The target is the F5/8 type C domain-containing protein from Hanamia caeni.

Target sequence: MIFFFLISAGAQAQSNNAGKIQIDNFRVSEIQNKINIGWSTNSGQATNYFEVQKSVDGKNFRTIAYVLGPDPAKPGCECFGCFDKKDSKTQISYYRLKHLDFNGGIQFSEIKMFALK

Starting minibinder sequence: MNEKLRKLLKKLEEAVEEDDKEKIIETSREIRRTIIEEKIPLPSGILSALLDGKYGYNIVLDKEREVLGIHVYNSNEELIVYPEIPKSAWRQ

Predicted structure:
Amino acid sequence: MIFFFLISAGAQAQSNNAGKIQIDNFRVSEIQNKINIGWSTNSGQATNYFEVQKSVDGKNFRTIAYVLGPDPAKPGCECFGCFDKKDSKTQISYYRLKHLDFNGGIQFSEIKMFALK
Amino acid sequence: MNEKLRKLLKKLEEAVEEDDKEKIIETSREIRRTIIEEKIPLPSGILSALLDGKYGYNIVLDKEREVLGIHVYNSNEELIVYPEIPKSAWRQ
Repeated sequence: MIFFFLISAGAQAQSNNAGKIQIDNFRVSEIQNKINIGWSTNSGQATNYFEVQKSVDGKNFRTIAYVLGPDPAKPGCECFGCFDKKDSKTQISYYRLKHLDFNGGIQFSEIKMFALK
Repeated sequence: MNEKLRKLLKKLEEAVEEDDKEKIIETSREIRRTIIEEKIPLPSGILSALLDGKYGYNIVLDKEREVLGIHVYNSNEELIVYPEIPKSAWRQ
């Protein structure tokens, strides 16, 4: 059934893990012929870094980027992202985040999918 | 390119390859401090705003594209600039 909302990508993609951090607005979209992967947290000061992991089969993930946490002085948003290039031979790509804190704790996000149009 | 930052980025990559969590933590903190303290050249006005705490930033080590990115966000959580340094320029 169709609905009315012209464009609201306002739905939050939140991690539902009961772990130490909450990952908000985890999104994967195309911007200017690149794949833009973005997210935010409420616990950026607890973030040492994230790994952005990619899979083409939804099962086997590899790390494509490391995204360091924000300045400990806490001046800006707790916003994170990276880009991936499009591969015309790959119809569907899957992404997830691996969060590492300063004590070696590890937490994974949900899996997001990107499909070529 | 700042020589200190280049050495630290190489050190971080090696620590990640070795899965040395303590070294990763120490090196990532030093990279962040170095960007601020060395006033790494950024587009007009951005470095000043980072020093004033108006902008956030993240360092991205992109293995797939072999670049290092510095992603700068404004107070509305919008990505405003993302300069990239090819991996070849920071390996020595």

All structures and outcomes below are computed predictions, and none has been tested experimentally.

## Trial 1: I59F and R65N

Together, I59F and R65N are predicted to diminish binding sharply relative to the starting design, which serves as the reference until a variant improves on it. Binder I59, in strand 1, lies against target L68 and shares a backbone hydrogen bond with it, while loop residue R65 only grazes target F83. The variant cannot be placed reliably on the target. Phenylalanine may crowd the paired strands, but its effect is not isolated.

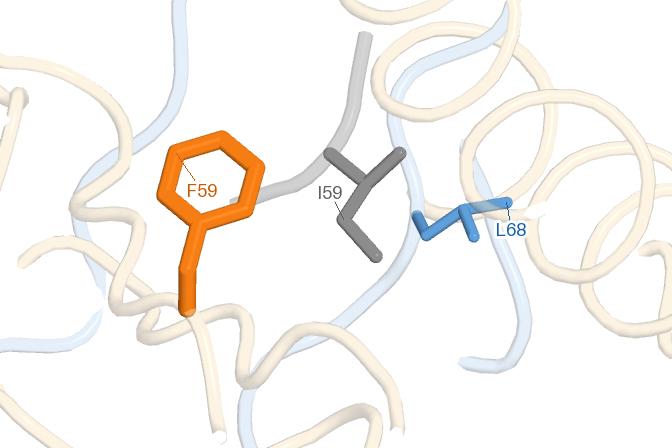
I59F beside target L68, overlaid on the reference pose, with the old side chain gray, the new one orange and the target blue. Here and below, any dashes link polar atoms that lie close in one sampled model; the text goes by what most predictions agree on, which may be fewer bonds.

## Trial 2: R32Q, V60N and E77I

Predicted affinity falls steeply with R32Q, V60N and E77I. In the reference, R32 of helix 2 contacts target L68 and hydrogen-bonds to the backbone of G69 and P70. Binder V60, in strand 1, meets target V67, and loop residue E77 rests against target C77 and C79. No dependable complex emerges. A polar asparagine beside the target's valine is one possible cause.

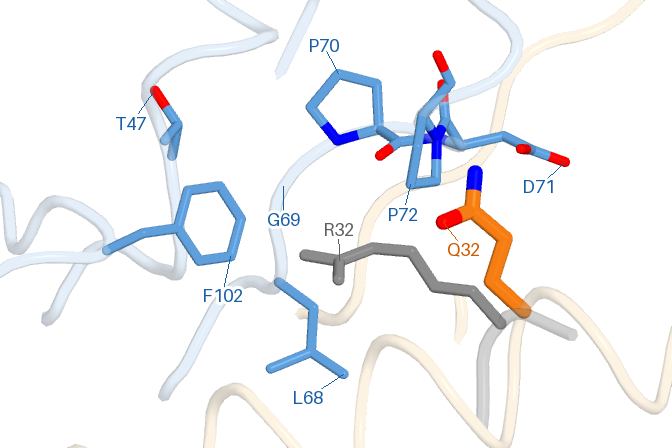
R32Q on the reference pose, near target L68, G69 and P70.

## Trial 3: R32Y and R65Y

The variant carrying R32Y and R65Y comes out far behind in the prediction. Bulky rings replace flexible, charged side chains at the target's L68–P70 stretch and near its F83. The resulting binding mode is uncertain, so the contacts cannot show which tyrosine is responsible.

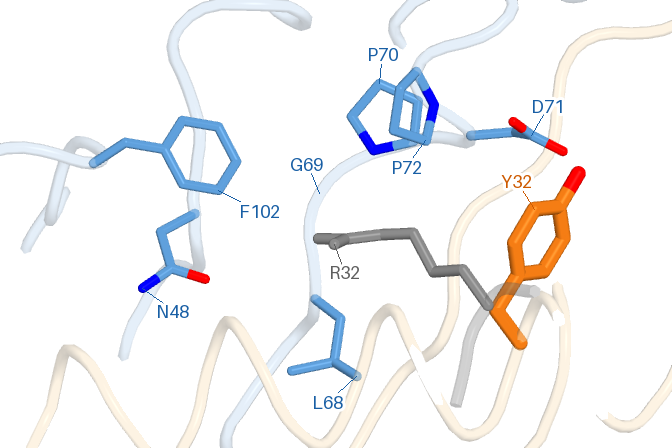
R32Y superimposed on the reference pose, with target N48, L68, G69 and P70.

## Trial 4: Y73P

Y73P is expected to hurt binding severely. Binder Y73, in strand 2, lies against target C77, C79 and F80 and hydrogen-bonds to the backbone of G81. Proline lacks both the aromatic ring and the hydroxyl, and it tends to disrupt strands. Any of these differences could explain why the variant finds no clear position on the target.

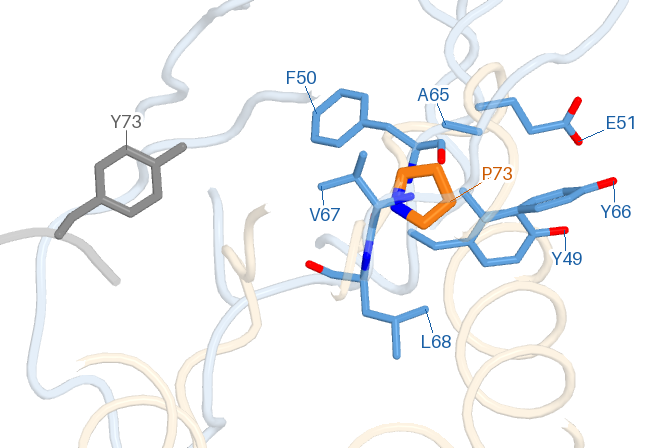
Y73P on the reference pose, with target Y49, Y66, V67 and L68 among the residues drawn.

## Trial 5: Y55F, E77S and E84I

With Y55F, E77S and E84I, predicted affinity is much lower. Binder Y55, in a loop, and E84, in strand 3, only brush target P75 and F83, respectively, whereas binder E77 sits against target C77 and C79. Serine may be too short to keep that contact, but the modelled complex is unreliable and the three effects cannot be separated.

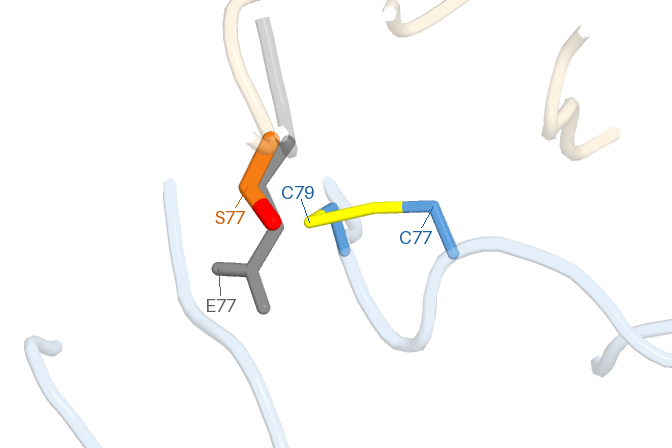
E77S next to target C77 and C79.

## Trial 6: L12I and E64N

L12I combined with E64N is predicted to diminish binding greatly. In the reference, L12 of helix 1 touches target L68, and loop residue E64 forms a salt bridge with target R62 and a backbone hydrogen bond with target I64. Neutral asparagine cannot keep the salt bridge, and isoleucine reshapes the helix surface. Either could contribute, as the variant has no well-defined placement.

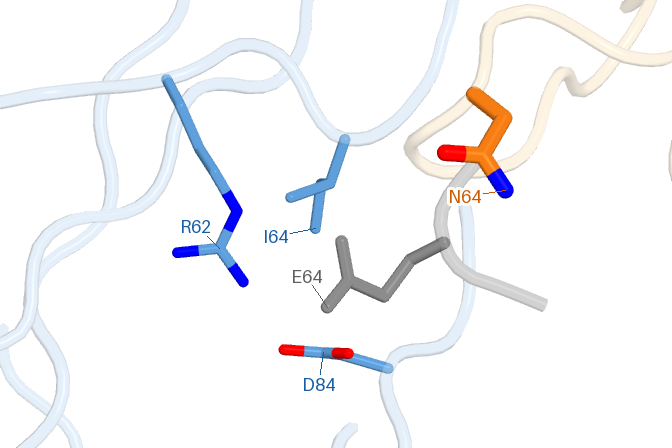
E64N overlaid on the reference pose, with target R62, I64 and D84.

## Trial 7: Y73R

Y73R alone makes predicted affinity fall sharply. A flexible cation replaces the binder ring that covers target C77, C79 and F80, and no trustworthy complex results. Arginine suits a strand far better than proline does, so the two losses at this position suggest that the tyrosine side chain itself matters.

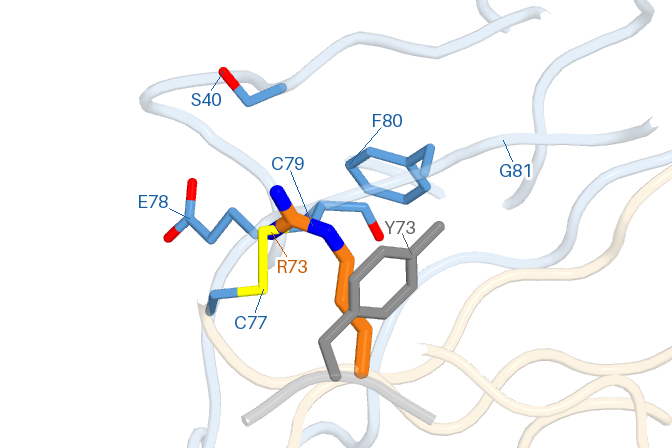
Y73R on the reference pose, near target C77, C79, F80 and G81.

## Trial 8: R65K

R65K leaves predicted affinity about the same and is not carried forward. The binder's arginine makes only glancing contact with target F83, and the lysine sits near the like-charged target K34. The backbone hydrogen bond between binder E64 and target I64 also disappears. This loop appears to tolerate small rearrangements.

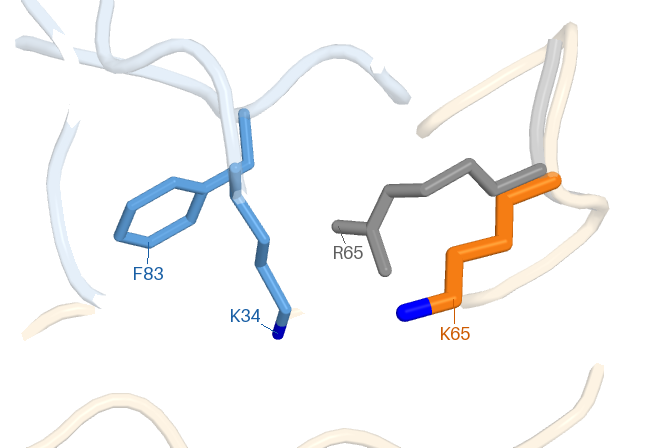
R65K with target K34 and F83.

## Trial 9: N58W and V60F

N58W and V60F put the design far behind the reference in the prediction. Both lie in binder strand 1, where N58 meets target F80 and V60 meets target V67. Large rings here may keep the binder and target backbones too far apart to pair, although the variant's placement is too uncertain to confirm this.

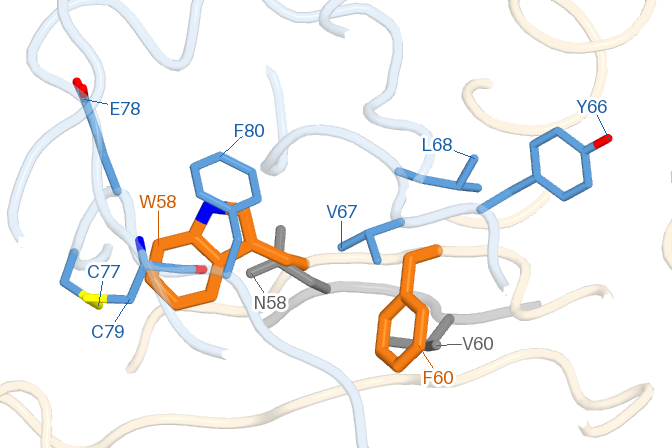
N58W and V60F superimposed on the reference pose, near target V67, L68 and F80.

## Trial 10: E64A and H71F

Introducing E64A with H71F is expected to hurt binding badly. Alanine removes the charge that pairs with target R62, while phenylalanine replaces the strand 2 histidine that lies against target C82 and F83. No reliable binding mode remains. As in trial 6, a large loss accompanies removal of the salt bridge, but neither trial tests that change alone.

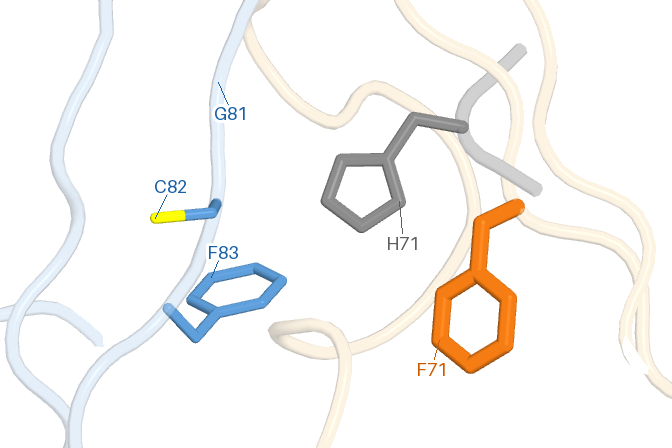
H71F on the reference pose, beside target G81, C82 and F83.

## Trial 11: R32A, L61G and H71L

Predicted affinity is far lower with R32A, L61G and H71L. Binder L61, in strand 1, lies against target Y66 and pairs with its backbone. Glycine removes that side chain and probably loosens the strand. However, the groups facing target L68–P70 and C82–F83 change too, and without a credible complex the cause stays open.

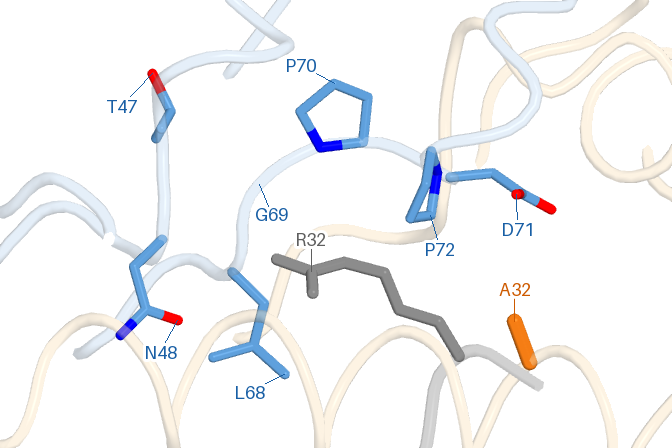
R32A overlaid on the reference pose, with target L68, G69 and P70.

## Trial 12: Y82R

Y82R is predicted to diminish binding, so the starting design remains the reference. This binder loop position still contacts target F83, but the arginine brings positive charge close to target K34. Binder E64 also approaches the like-charged target D84. Repulsion and loss of the ring may outweigh a new hydrogen bond from binder H71 to the backbone of target G81.

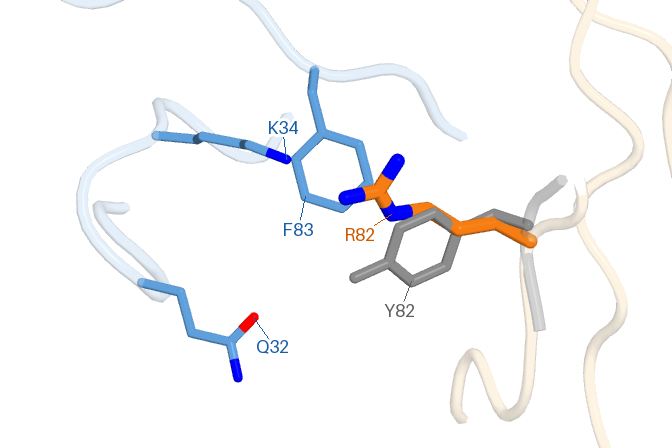
Y82R with target Q32, K34 and F83.

## Trial 13: I25M

Predicted affinity rises with I25M, and this variant becomes the reference. In binder helix 2, methionine contacts target N48 and F102, just as isoleucine does. Its longer, more flexible side chain may fit this particular arrangement better, but the unchanged partners offer no clear explanation.

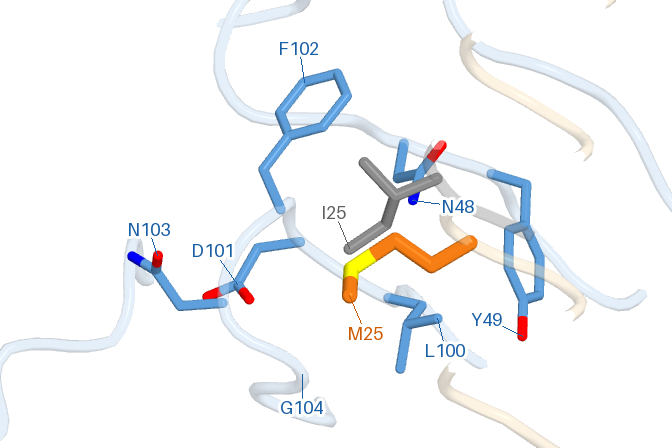
I25M near target N48, Y49 and F102.

## Trial 14: S28M and V72L

Adding S28M and V72L is predicted to boost binding strongly, and both are carried forward. In helix 2, S28 reaches only target L68, whereas M28 spans target Y66 and L68. Binder position 72, in strand 2, makes no persistent target contact with either side chain.

The surrounding interface also shifts. Binder K21 gains a salt bridge with target E51, and binder K21 and I24 settle against target Y66. Binder V16, I24 and M25 lose their respective contacts with target Y66, Y49 and F102. Better coverage of the hydrophobic patch by M28 is a plausible cause of the gain, though an indirect contribution from V72L cannot be excluded.

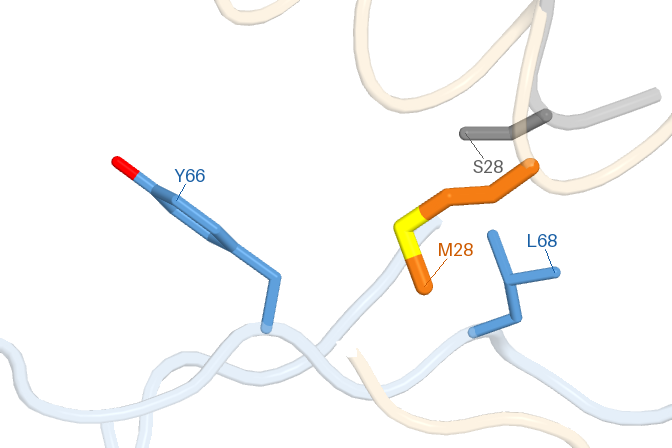
S28M with target Y66 and L68, the previous binder overlaid on the new pose.

## Trial 15: M25I, I36F and K87L

The combination of M25I, I36F and K87L comes out ahead in the prediction and becomes the reference. Binder position 25 now faces target Y49, Y66 and L68, and the restored isoleucine keeps those contacts. F36, in helix 2, lies against target K74 as I36 does, while position 87, in helix 4, has no lasting target contact. Nearby, binder Y57 gains a hydrogen bond to target D71 and contacts D71 and K74, and binder R65 is no longer close to target K34. The gain cannot be assigned to any one substitution.

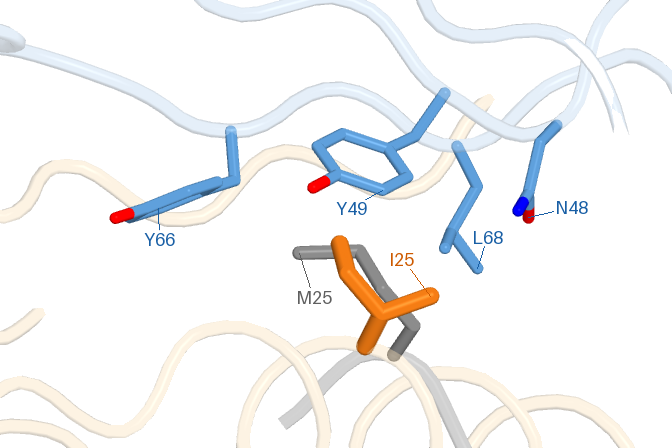
M25I among target N48, Y49, Y66 and L68.

## Trial 16: Y57F

Y57F makes little difference to predicted affinity, and the reference is kept. Without the hydroxyl, this strand 1 residue loses its hydrogen bond to target D71 and its steady contact with D71 and K74. Hydrogen bonds from binder N58 and I59 to the backbone of target C79 and L68 also disappear. These losses have no evident cost, which suggests that the Y57 contacts alone do not explain the preceding gain.

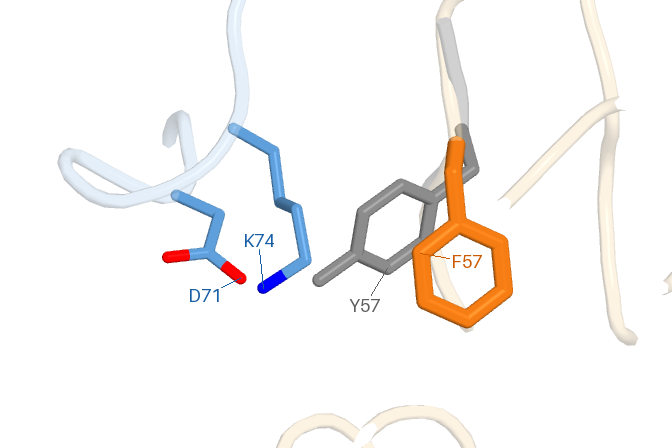
Y57F beside target D71 and K74.

## Trial 17: Y55M, G56R and Y82F

With Y55M, G56R and Y82F, the design comes out about level in the prediction and is not adopted. Binder M55 loses the tyrosine's faint contact with target P75, R56 in strand 1 leans on target G76, and binder Y57 disengages from target D71 and K74. Binder F82 still meets target F83, consistent with the ring mattering more than the hydroxyl there, although opposing effects could cancel.

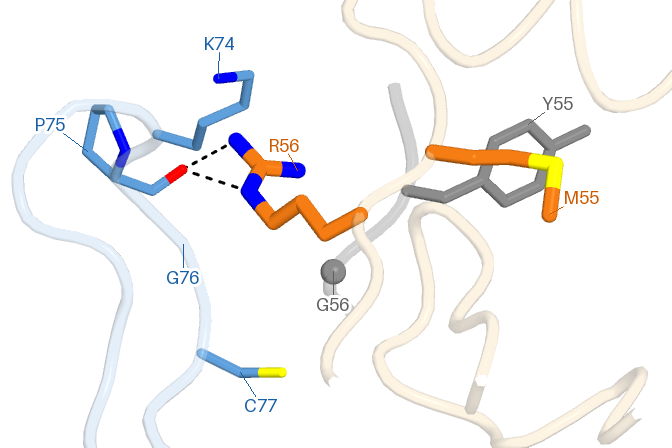
G56R and Y55M near target K74, P75, G76 and C77.

## Trial 18: R32L

R32L is expected neither to help nor to hurt appreciably, and arginine is retained. In the reference, R32 contacts target L68 and D71 and hydrogen-bonds to the backbone of G69. Leucine makes no stable target contact, and binder F36 loses target K74. The arginine thus appears dispensable in this background, which cautions against blaming its removal for the losses in trials 2, 3 and 11.

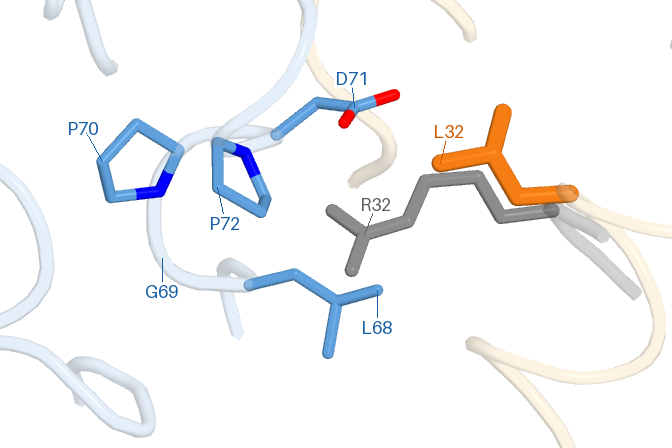
R32L with target L68, G69, P70 and D71.

## Trial 19: R32M, Y57F and Y73E

Predicted affinity falls with R32M, Y57F and Y73E, leaving the reference unchanged. Binder M32 has no steady partner, and F57 only skims target L68–P70. Binder E73 forms a salt bridge with target R27 and contacts C79 and F80, but gives up target C77. Among other shifts, binder N58 and H71 gain contacts with target V67 and C82, while N58 loses its hydrogen bond to target L68 and binder I59 its side-chain contact there. Since R32L and Y57F are each tolerated, loss of the Y73 ring is a reasonable suspect, though a combined effect is possible.

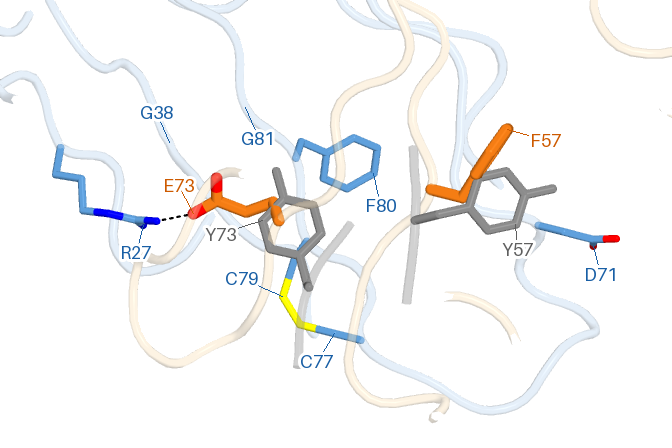
Y73E and Y57F with target R27, D71, C77, C79 and F80.

## Final design and interface preferences

The best design is that of trial 15, with predicted affinity far higher than at the start. It carries S28M, I36F, V72L and K87L, and position 25 has returned to isoleucine.

Final sequence: MNEKLRKLLKKLEEAVEEDDKEKIIETMREIRRTIFEEKIPLPSGILSALLDGKYGYNIVLDKEREVLGIHLYNSNEELIVYPEIPLSAWRQ

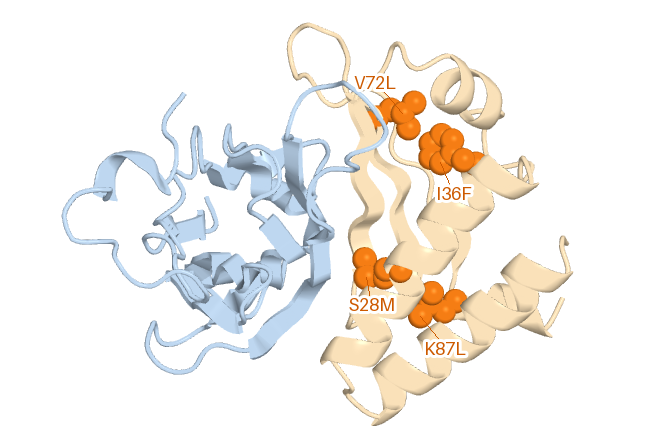
The final complex, with the target pale blue, the binder pale orange and side chains that differ from the start as orange spheres.

The predictions favor a binder whose backbone at I59, L61 and K63 pairs with target L68, Y66 and I64, with moderately sized aliphatic side chains at positions 59 to 61. Helix 2 covers target Y49, Y66 and L68 with hydrophobic I24, I25 and M28, and the largest gain comes when M28 is introduced together with L72. On the target's C77–F83 stretch, the predictions favor tyrosine at binder position 73 and an aromatic ring at 82, alongside binder H71, E77 and L79. Complementary charges flank these contacts, pairing binder K21 with target E51 and binder E64 with target R62.

Binder positions 32, 57 and 65 each tolerate at least one replacement. The clearest changes to avoid are proline or arginine at 73 and arginine at 82, near target K34. On the weaker evidence of combined substitutions, the predictions also disfavor bulky rings at 58 to 60, a polar residue at 60, glycine at 61 and loss of the negative charge at 64.